Substitutions in a minibinder against the FAD-binding domain of NADH-cytochrome b5 reductase 2

The target is the FAD-binding FR-type domain of NADH-cytochrome b5 reductase 2 from Scheffersomyces stipitis.

Target sequence: DEWIDLKLISSHDLSHDTKHLVFELPNKDDVSGLVTASLLMTKFVTPKGSNVIRPYTPVSDTEQAGTIDFVVKKYEGGKMSSHIHDLKPNDTLSFKGPFVKWKWE

Starting binder, 73 residues: SREEMRQAKIRVAAIMLKELRSVDFTSGPGRFIAVGKRQIDPRSLDRIERELRRSVPDYRITRNGNRIEFVRQ

Backbone model:
């Protein structure tokens, strides 16, 4: 329910415009706790002080311990996707969630 | 296994994002659903489906529009 900063562990190119990113959860035993169809809000603050907030659904299992994975395509003019693609290992990104987008029965 | 499904979803996302603006995943035991956005051309979905069948052959694929279900065989 609060924004938390997660550290990027690795970033791997899947194609010229798509990356697989792995973020570290605060403790190695933590799990994302996301239910089916859940998404997380991501946030960064621009140099001018504006918030950019966008939702992303992780590709990692809800029971994956210690890390959370995303696959992100970079869009021209996409502020968050470009920001994410520019992140280096040990940079952080703010997350909040989960938000249920669709429930699996 | 969980690691095999994780790798499968990464490959699926990479393939779907070739023609779609975004892909969201929903996961359960032995299965996952990928939902793509900004479908432009129905024929691109057929092309993507064929590539997906080659890329994750251990999964049975069922497509309903922009929603594709993958069930471990």
């Amino acid at each position: 329910d609060e924004w938390i900063d997660l550290k990027l562990i690795s970033s791997h190119d899947l194609s010229h415009d798509t990356k697989h990113l792995v973020f570290e959860l605060p403790n190695k035993d933590d799990v994302s706790g996301l239910v089916t169809a859940s998404l997380l809000m991501t946030k960064f603050v621009t140099p001018k002080g504006s918030n950019v907030i966008r939702p992303y659904t992780p590709v990692s299992d809800t029971e994956q311990a210690g890390t959370i994975d995303f696959v992100v395509k970079k869009y021209e003019g996409g502020k968050m996707s470009s920001h994410i693609h520019d992140l280096k290992p040990n940079d952080t990104l703010s997350f909040k969630g989960p938000f249920v987008k669709w429930k699996w029965e | 296994s969980r690691e095999e499904m994780r790798q499968a979803k990464i490959r699926v996302a990479a393939i779907m994002l070739k023609e779609l603006r975004s892909v969201d995943f929903t996961s359960g035991p032995g299965r996952f659903i990928a939902v793509g956005k900004r479908q432009i051309d129905p024929r691109s979905l057929d092309r993507i489906e064929r590539e997906l069948r080659r890329s994750v052959p251990d999964y049975r694929i069922t497509r309903n529009g922009n929603r594709i279900e993958f069930v471990r065989q």

All structures and outcomes are computed rather than measured, with each substitution judged by how a prediction model rates the interface.

The first mutant, A13R+R67N, is far inferior by the score to the starting design, which remains the reference for comparison. Binder A13, in helix 1, originally rests against target V71, while binder R67, in strand 4, has no persistent partner. The mutant cannot be placed reliably on the target. Arginine may be too large for the space beside V71, but the two substitutions are not tested separately.

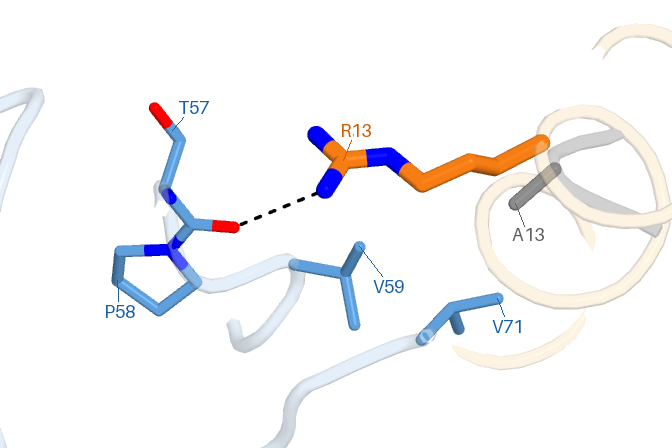
A13R near target T57, P58, V59 and V71, with the old side chain in gray, the new one in orange and target residues in blue. Dashes in these pictures mark polar contacts in a single prediction; the text goes by what most predictions agree on, which may be fewer bonds.

V35I, in binder strand 2, is predicted to be harmless but brings no clear gain. The longer isoleucine reaches target W102, whereas valine has no lasting contact in this design. The substitution is not kept.

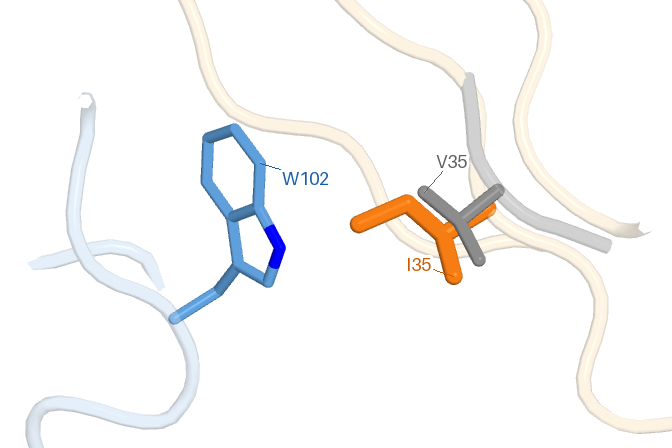
V35I beside target W102.

With T26N, in binder strand 1, predicted affinity is essentially unchanged. Threonine only grazes target A37, while asparagine lies against target T36, A37, W102 and W104. The broader contact brings no evident benefit, and threonine stays.

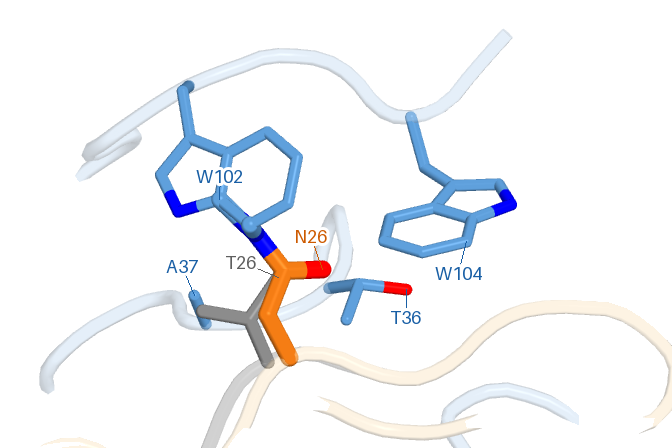
T26N with target T36, A37, W102 and W104.

R21P+K37R is predicted to stabilize the complex and becomes the reference. Both positions lie in binder loops. P21 keeps the arginine's packing against target Y75 and adds a backbone hydrogen bond to it. R37 comes near the similarly charged target K101, where lysine had no regular contact. Proline restricts the backbone and may hold its loop in a suitable shape, although this pair alone cannot assign the credit.

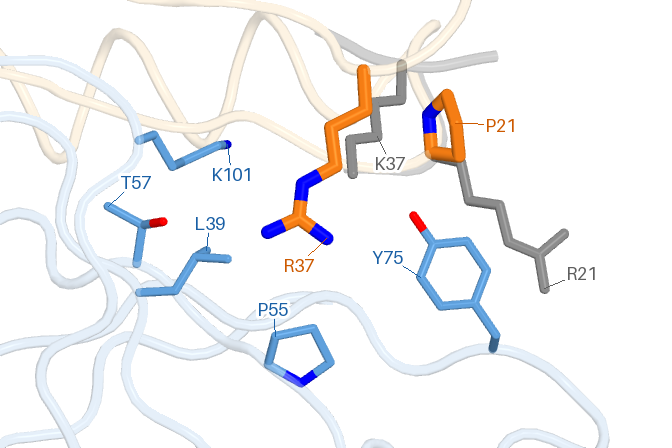
R21P+K37R with target L39, P55, T57, Y75 and K101.

On introducing P21Y, the modelled interface deteriorates sharply. The packing and hydrogen bond between binder P21 and target Y75 give way to a complex with no dependable arrangement. The loop may need proline's constraint or lack room for an aromatic ring, and P21 is retained.

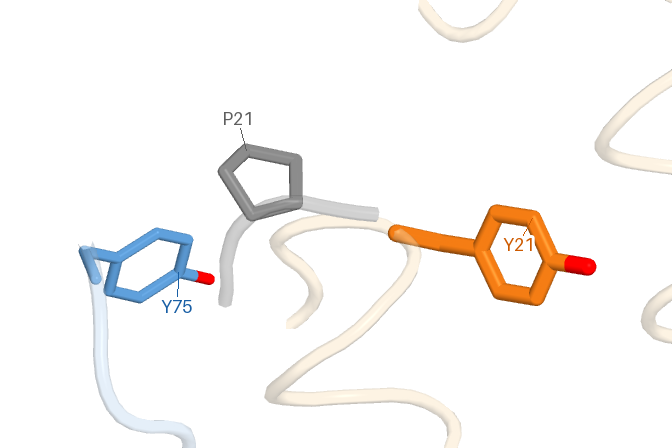
P21Y near target Y75, with the mutant laid onto the earlier design's pose.

R2I+T26V is about level with the reference by the score and is not adopted. In helix 1, I2 gives up the arginine's contact with target E63. Binder T26, which in the current reference lies against target T36, A37, W102 and W104, becomes a similarly shaped valine that keeps all but T36. Unless the effects cancel, neither the E63 contact nor the threonine hydroxyl seems essential here.

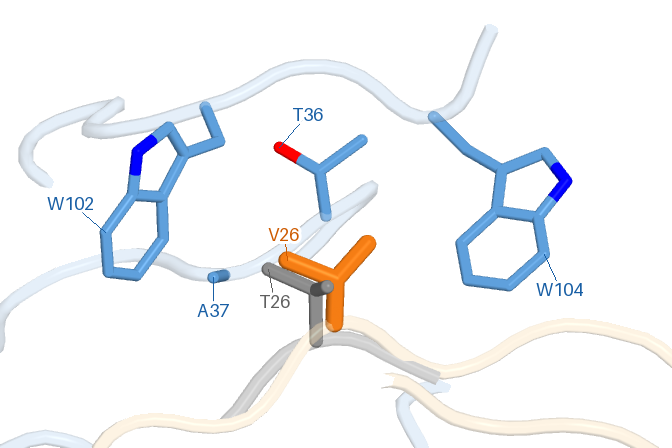
T26V with target T36, A37, W102 and W104.

F32L+R37F is predicted to destabilize the complex greatly and is discarded. Binder F32, in strand 2, only brushes target W104, and binder R37 sits near target K101; neither replacement holds a contact. Although binder L17 gains packing on target V71, binder D24 loses its salt bridge to target K101, and binder T26 and R31 lose packing on target W102 and W104, respectively. The damage therefore appears indirect and cannot be assigned to either substitution.

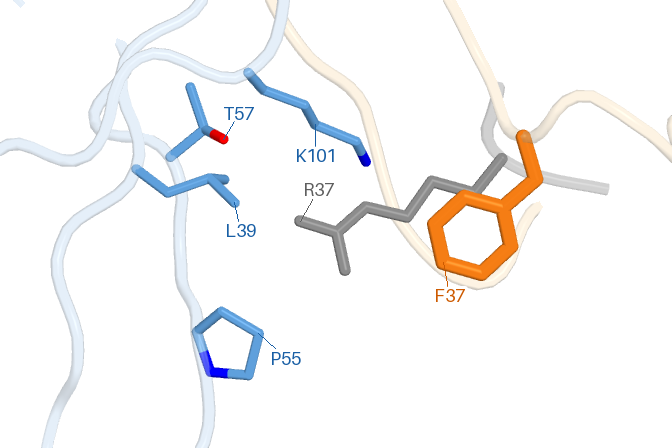
R37F with target L39, P55, T57 and K101.

Predicted affinity decreases with A13Y. Tyrosine keeps the alanine's contact with target V71 and also reaches target V59. However, binder K9 exchanges its packing on V59 for a salt bridge with target D61, and binder D24 no longer packs against target T57. The ring probably crowds its neighbours at a site better suited to a small residue, so A13 stays.

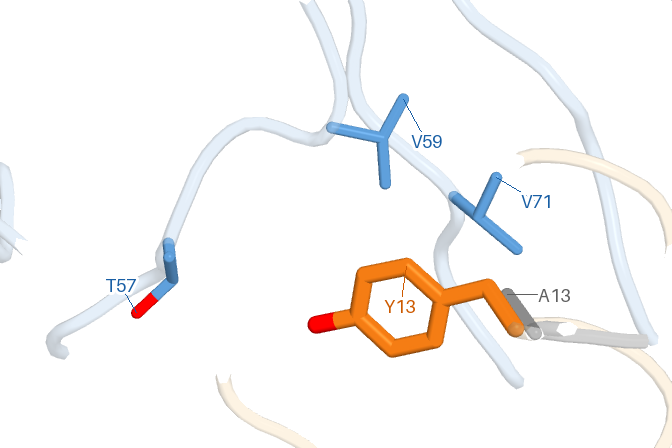
A13Y with target T57, V59 and V71.

I10Y, also in helix 1, is predicted to be very harmful. Binder I10 nestles among L14, H20 and V71 on the target's strands, and with tyrosine the model finds no convincing placement. This patch seems to fit a branched aliphatic group better than a long ring with a polar tip. The reference is unchanged.

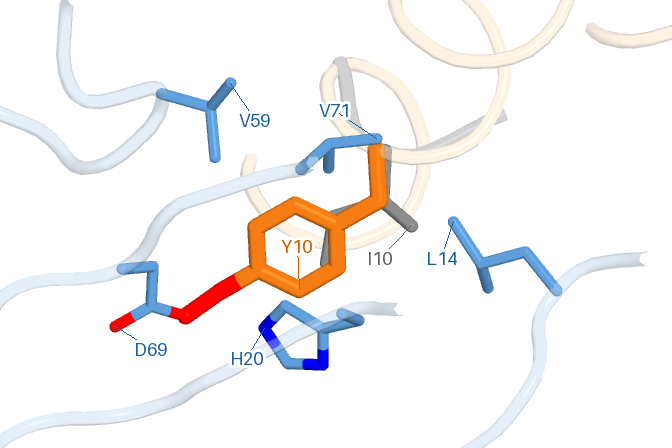
I10Y with target L14, H20, V59, D69 and V71.

With P29D, in a binder loop, the modelled interface improves, and this mutant becomes the reference. The local contacts do not explain it: proline has no stable partner, and aspartate lies near the similarly charged target E63. Elsewhere, binder F25 gains a backbone hydrogen bond to target T57, and binder L17 gains packing on target V71. Binder K9 trades its contacts with target V59 for a salt bridge to target D61, while binder R6 loses packing on target D69. Replacing proline may let the adjoining strand 1 settle more favorably.

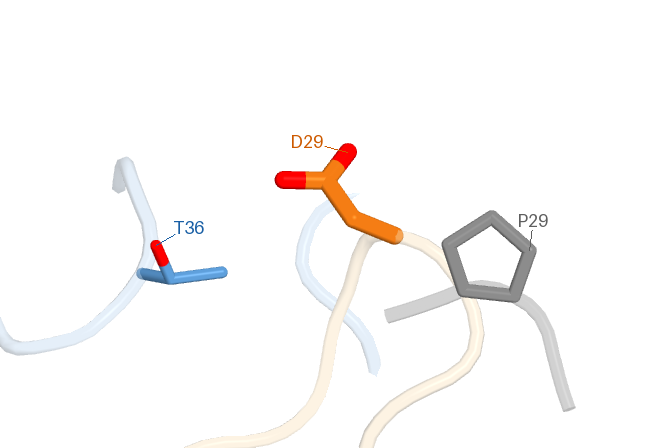
P29D with target T36.

F25K+G28N, both in strand 1, causes a large fall in predicted affinity and is not kept. Binder F25 covers target V59 and bonds through its backbone to target T57, whereas lysine merely skims target T36. Binder N28 loses the glycine's faint contacts with target T36, D61 and T62. The binder shifts, its K9 losing the salt bridge to target D61 and its D24 the packing on target T57 and K101. Loss of a hydrophobic anchor is a plausible cause, but so is loss of glycine's flexibility.

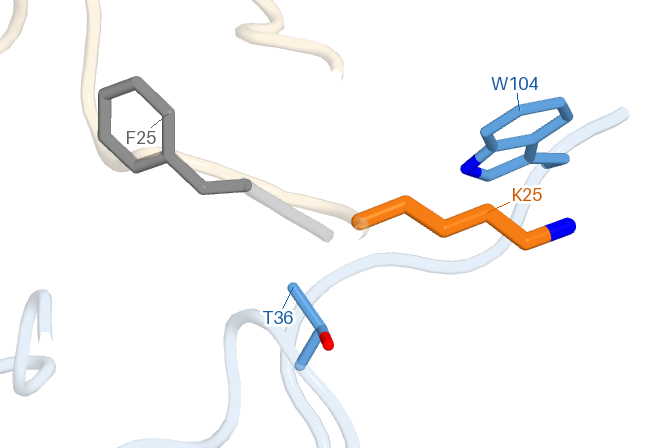
F25K with target T36 and W104, the old binder laid onto the new pose.

L17G is predicted to destabilize the complex severely. Binder L17 lies against target V71 and K73 and makes a backbone hydrogen bond to K73; the mutant has no well-defined binding position. Glycine removes the hydrophobic side chain and may also loosen helix 1. Leucine is retained.

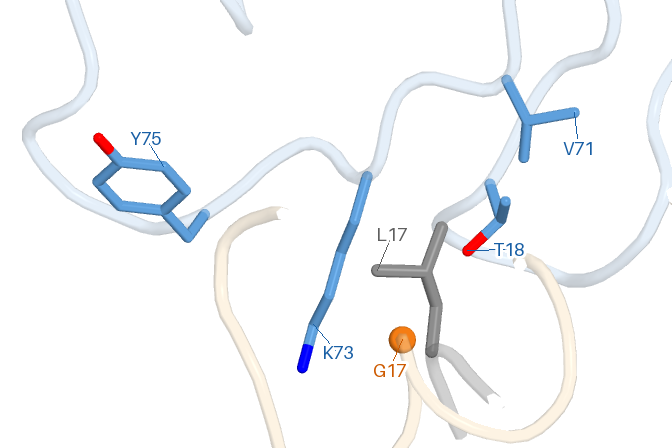
L17G with target T18, V71, K73 and Y75.

L20F+Q39E is superior by the score and is carried forward as the reference. Both are binder loop positions. L20 has only a glancing contact with target K73, F20 has no consistent one, and position 39 has none before or after. Binder L17 also loses its backbone hydrogen bond to K73. The contacts do not account for the gain.

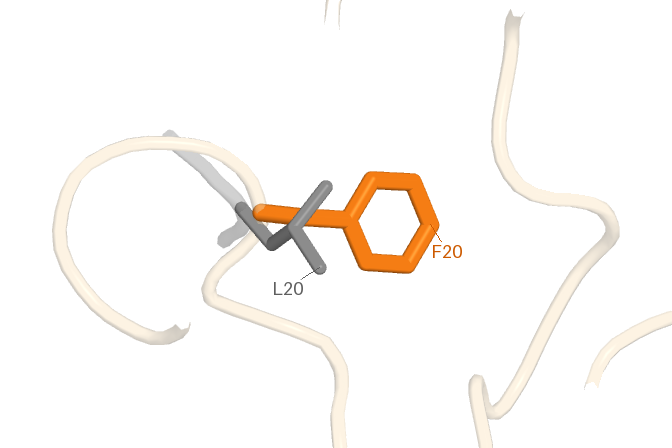
L20F, with no target residue close enough to be drawn.

P21R, which restores the starting residue, is predicted to be harmful and is not adopted. Both side chains lie against target Y75, and here only arginine makes the backbone hydrogen bond to it. Binder R2, K9 and L17 also gain polar contacts with target E63, V59 and K73. In strand 1, however, binder F25, T26 and S27 lose their hydrogen bonds to target T57, A37 and T62, respectively. This single change suggests that proline helps by positioning the following strand, rather than through a bond to Y75.

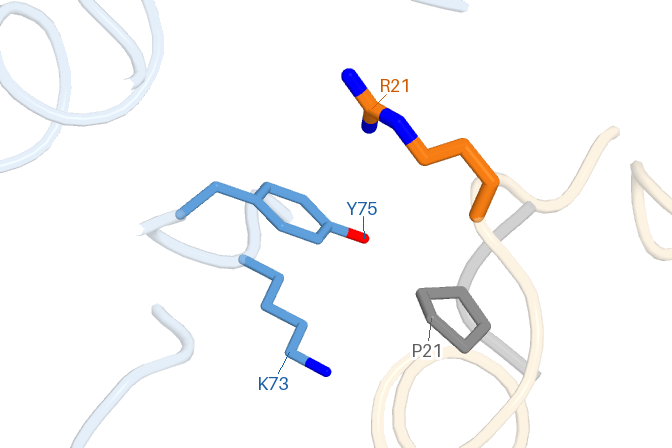
P21R with target K73 and Y75.

The modelled interface deteriorates with R67L. In the current reference, binder R67 lies against target W104. Leucine does too, but binder T26 loses its packing on target W102. Arginine's length or charge may help organize the binder around the two tryptophans, and it is kept.

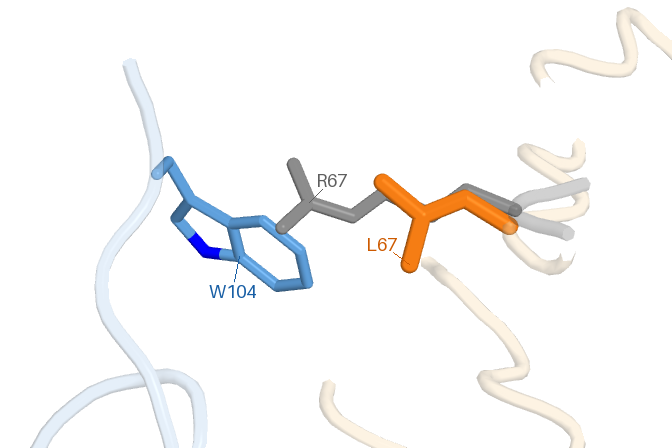
R67L beside target W104.

S27D+D29S is far inferior by the score and is set aside. Binder S27 shares a backbone-to-backbone hydrogen bond with target T62, whereas D27 lacks it and brings negative charge near target D61. Binder S29 removes the like-charge pairing with target E63 but holds no contact. Binder F25 and T26 lose their bonds to target T57 and A37, and binder D24 its packing on target W102. Renewed contacts from binder K9 and L17 to target V59 and K73 do not compensate. Repulsion at position 27 may unseat strand 1, though removal of D29 could also contribute.

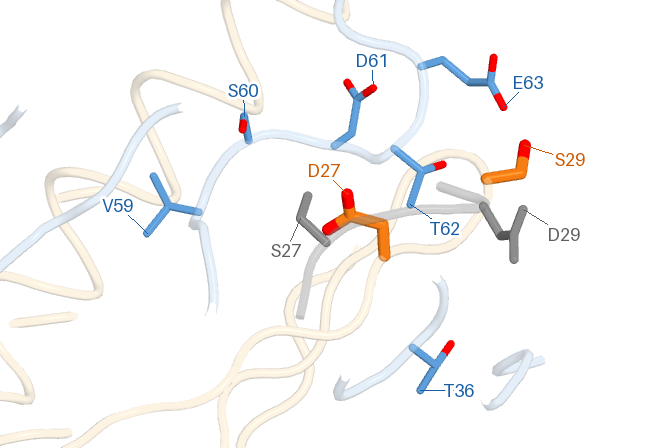
S27D+D29S with target T36, V59, S60, D61, T62 and E63.

The best design carries L20F+R21P+P29D+K37R+Q39E. It is far superior to the starting design by the score, and its interface is predicted with confidence.

Final binder: SREEMRQAKIRVAAIMLKEFPSVDFTSGDGRFIAVGRREIDPRSLDRIERELRRSVPDYRITRNGNRIEFVRQ

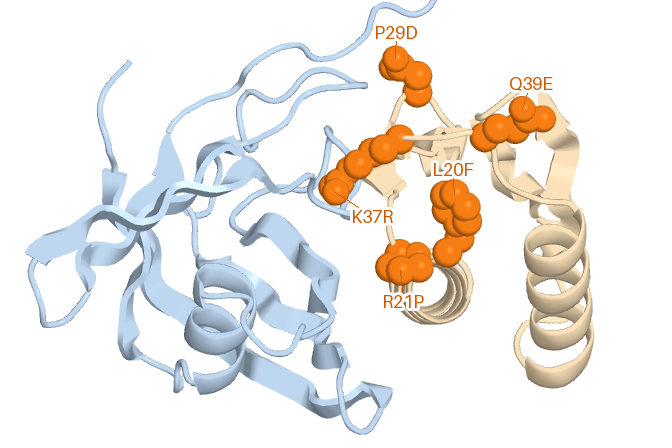
The final complex, with the target in pale blue, the binder in pale orange and side chains that differ from the start as orange spheres.

The predictions favor a binder that engages this target through both helix 1 and strand 1. On the helix, they favor aliphatic I10 and L17 and a small A13, which together with A14 cover target L14, H20 and V71, while binder R6 forms a salt bridge with target D69. On the strand, acidic D24 pairs with target K101, aromatic F25 covers target V59, and binder residues 25 to 27 hydrogen-bond to target T57, A37 and T62. Binder T26, I33, V35 and R67 meet the patch formed by target W102 and W104; modest changes are tolerated at 26 and 35, while arginine is preferred to leucine at 67.

In the binder's loops, the predictions favor proline at 21, aspartate at 29 and the unexplained pair L20F+Q39E. They disfavor tyrosine at 10 or 21, bulk at 13 and glycine at 17. On the evidence of paired substitutions only, they also argue against lysine at 25 with asparagine at 28, aspartate at 27 with serine at 29, and F32L+R37F. Added contacts elsewhere do not raise predicted affinity in the mutants where strand 1 loses its hydrogen bonds to the target.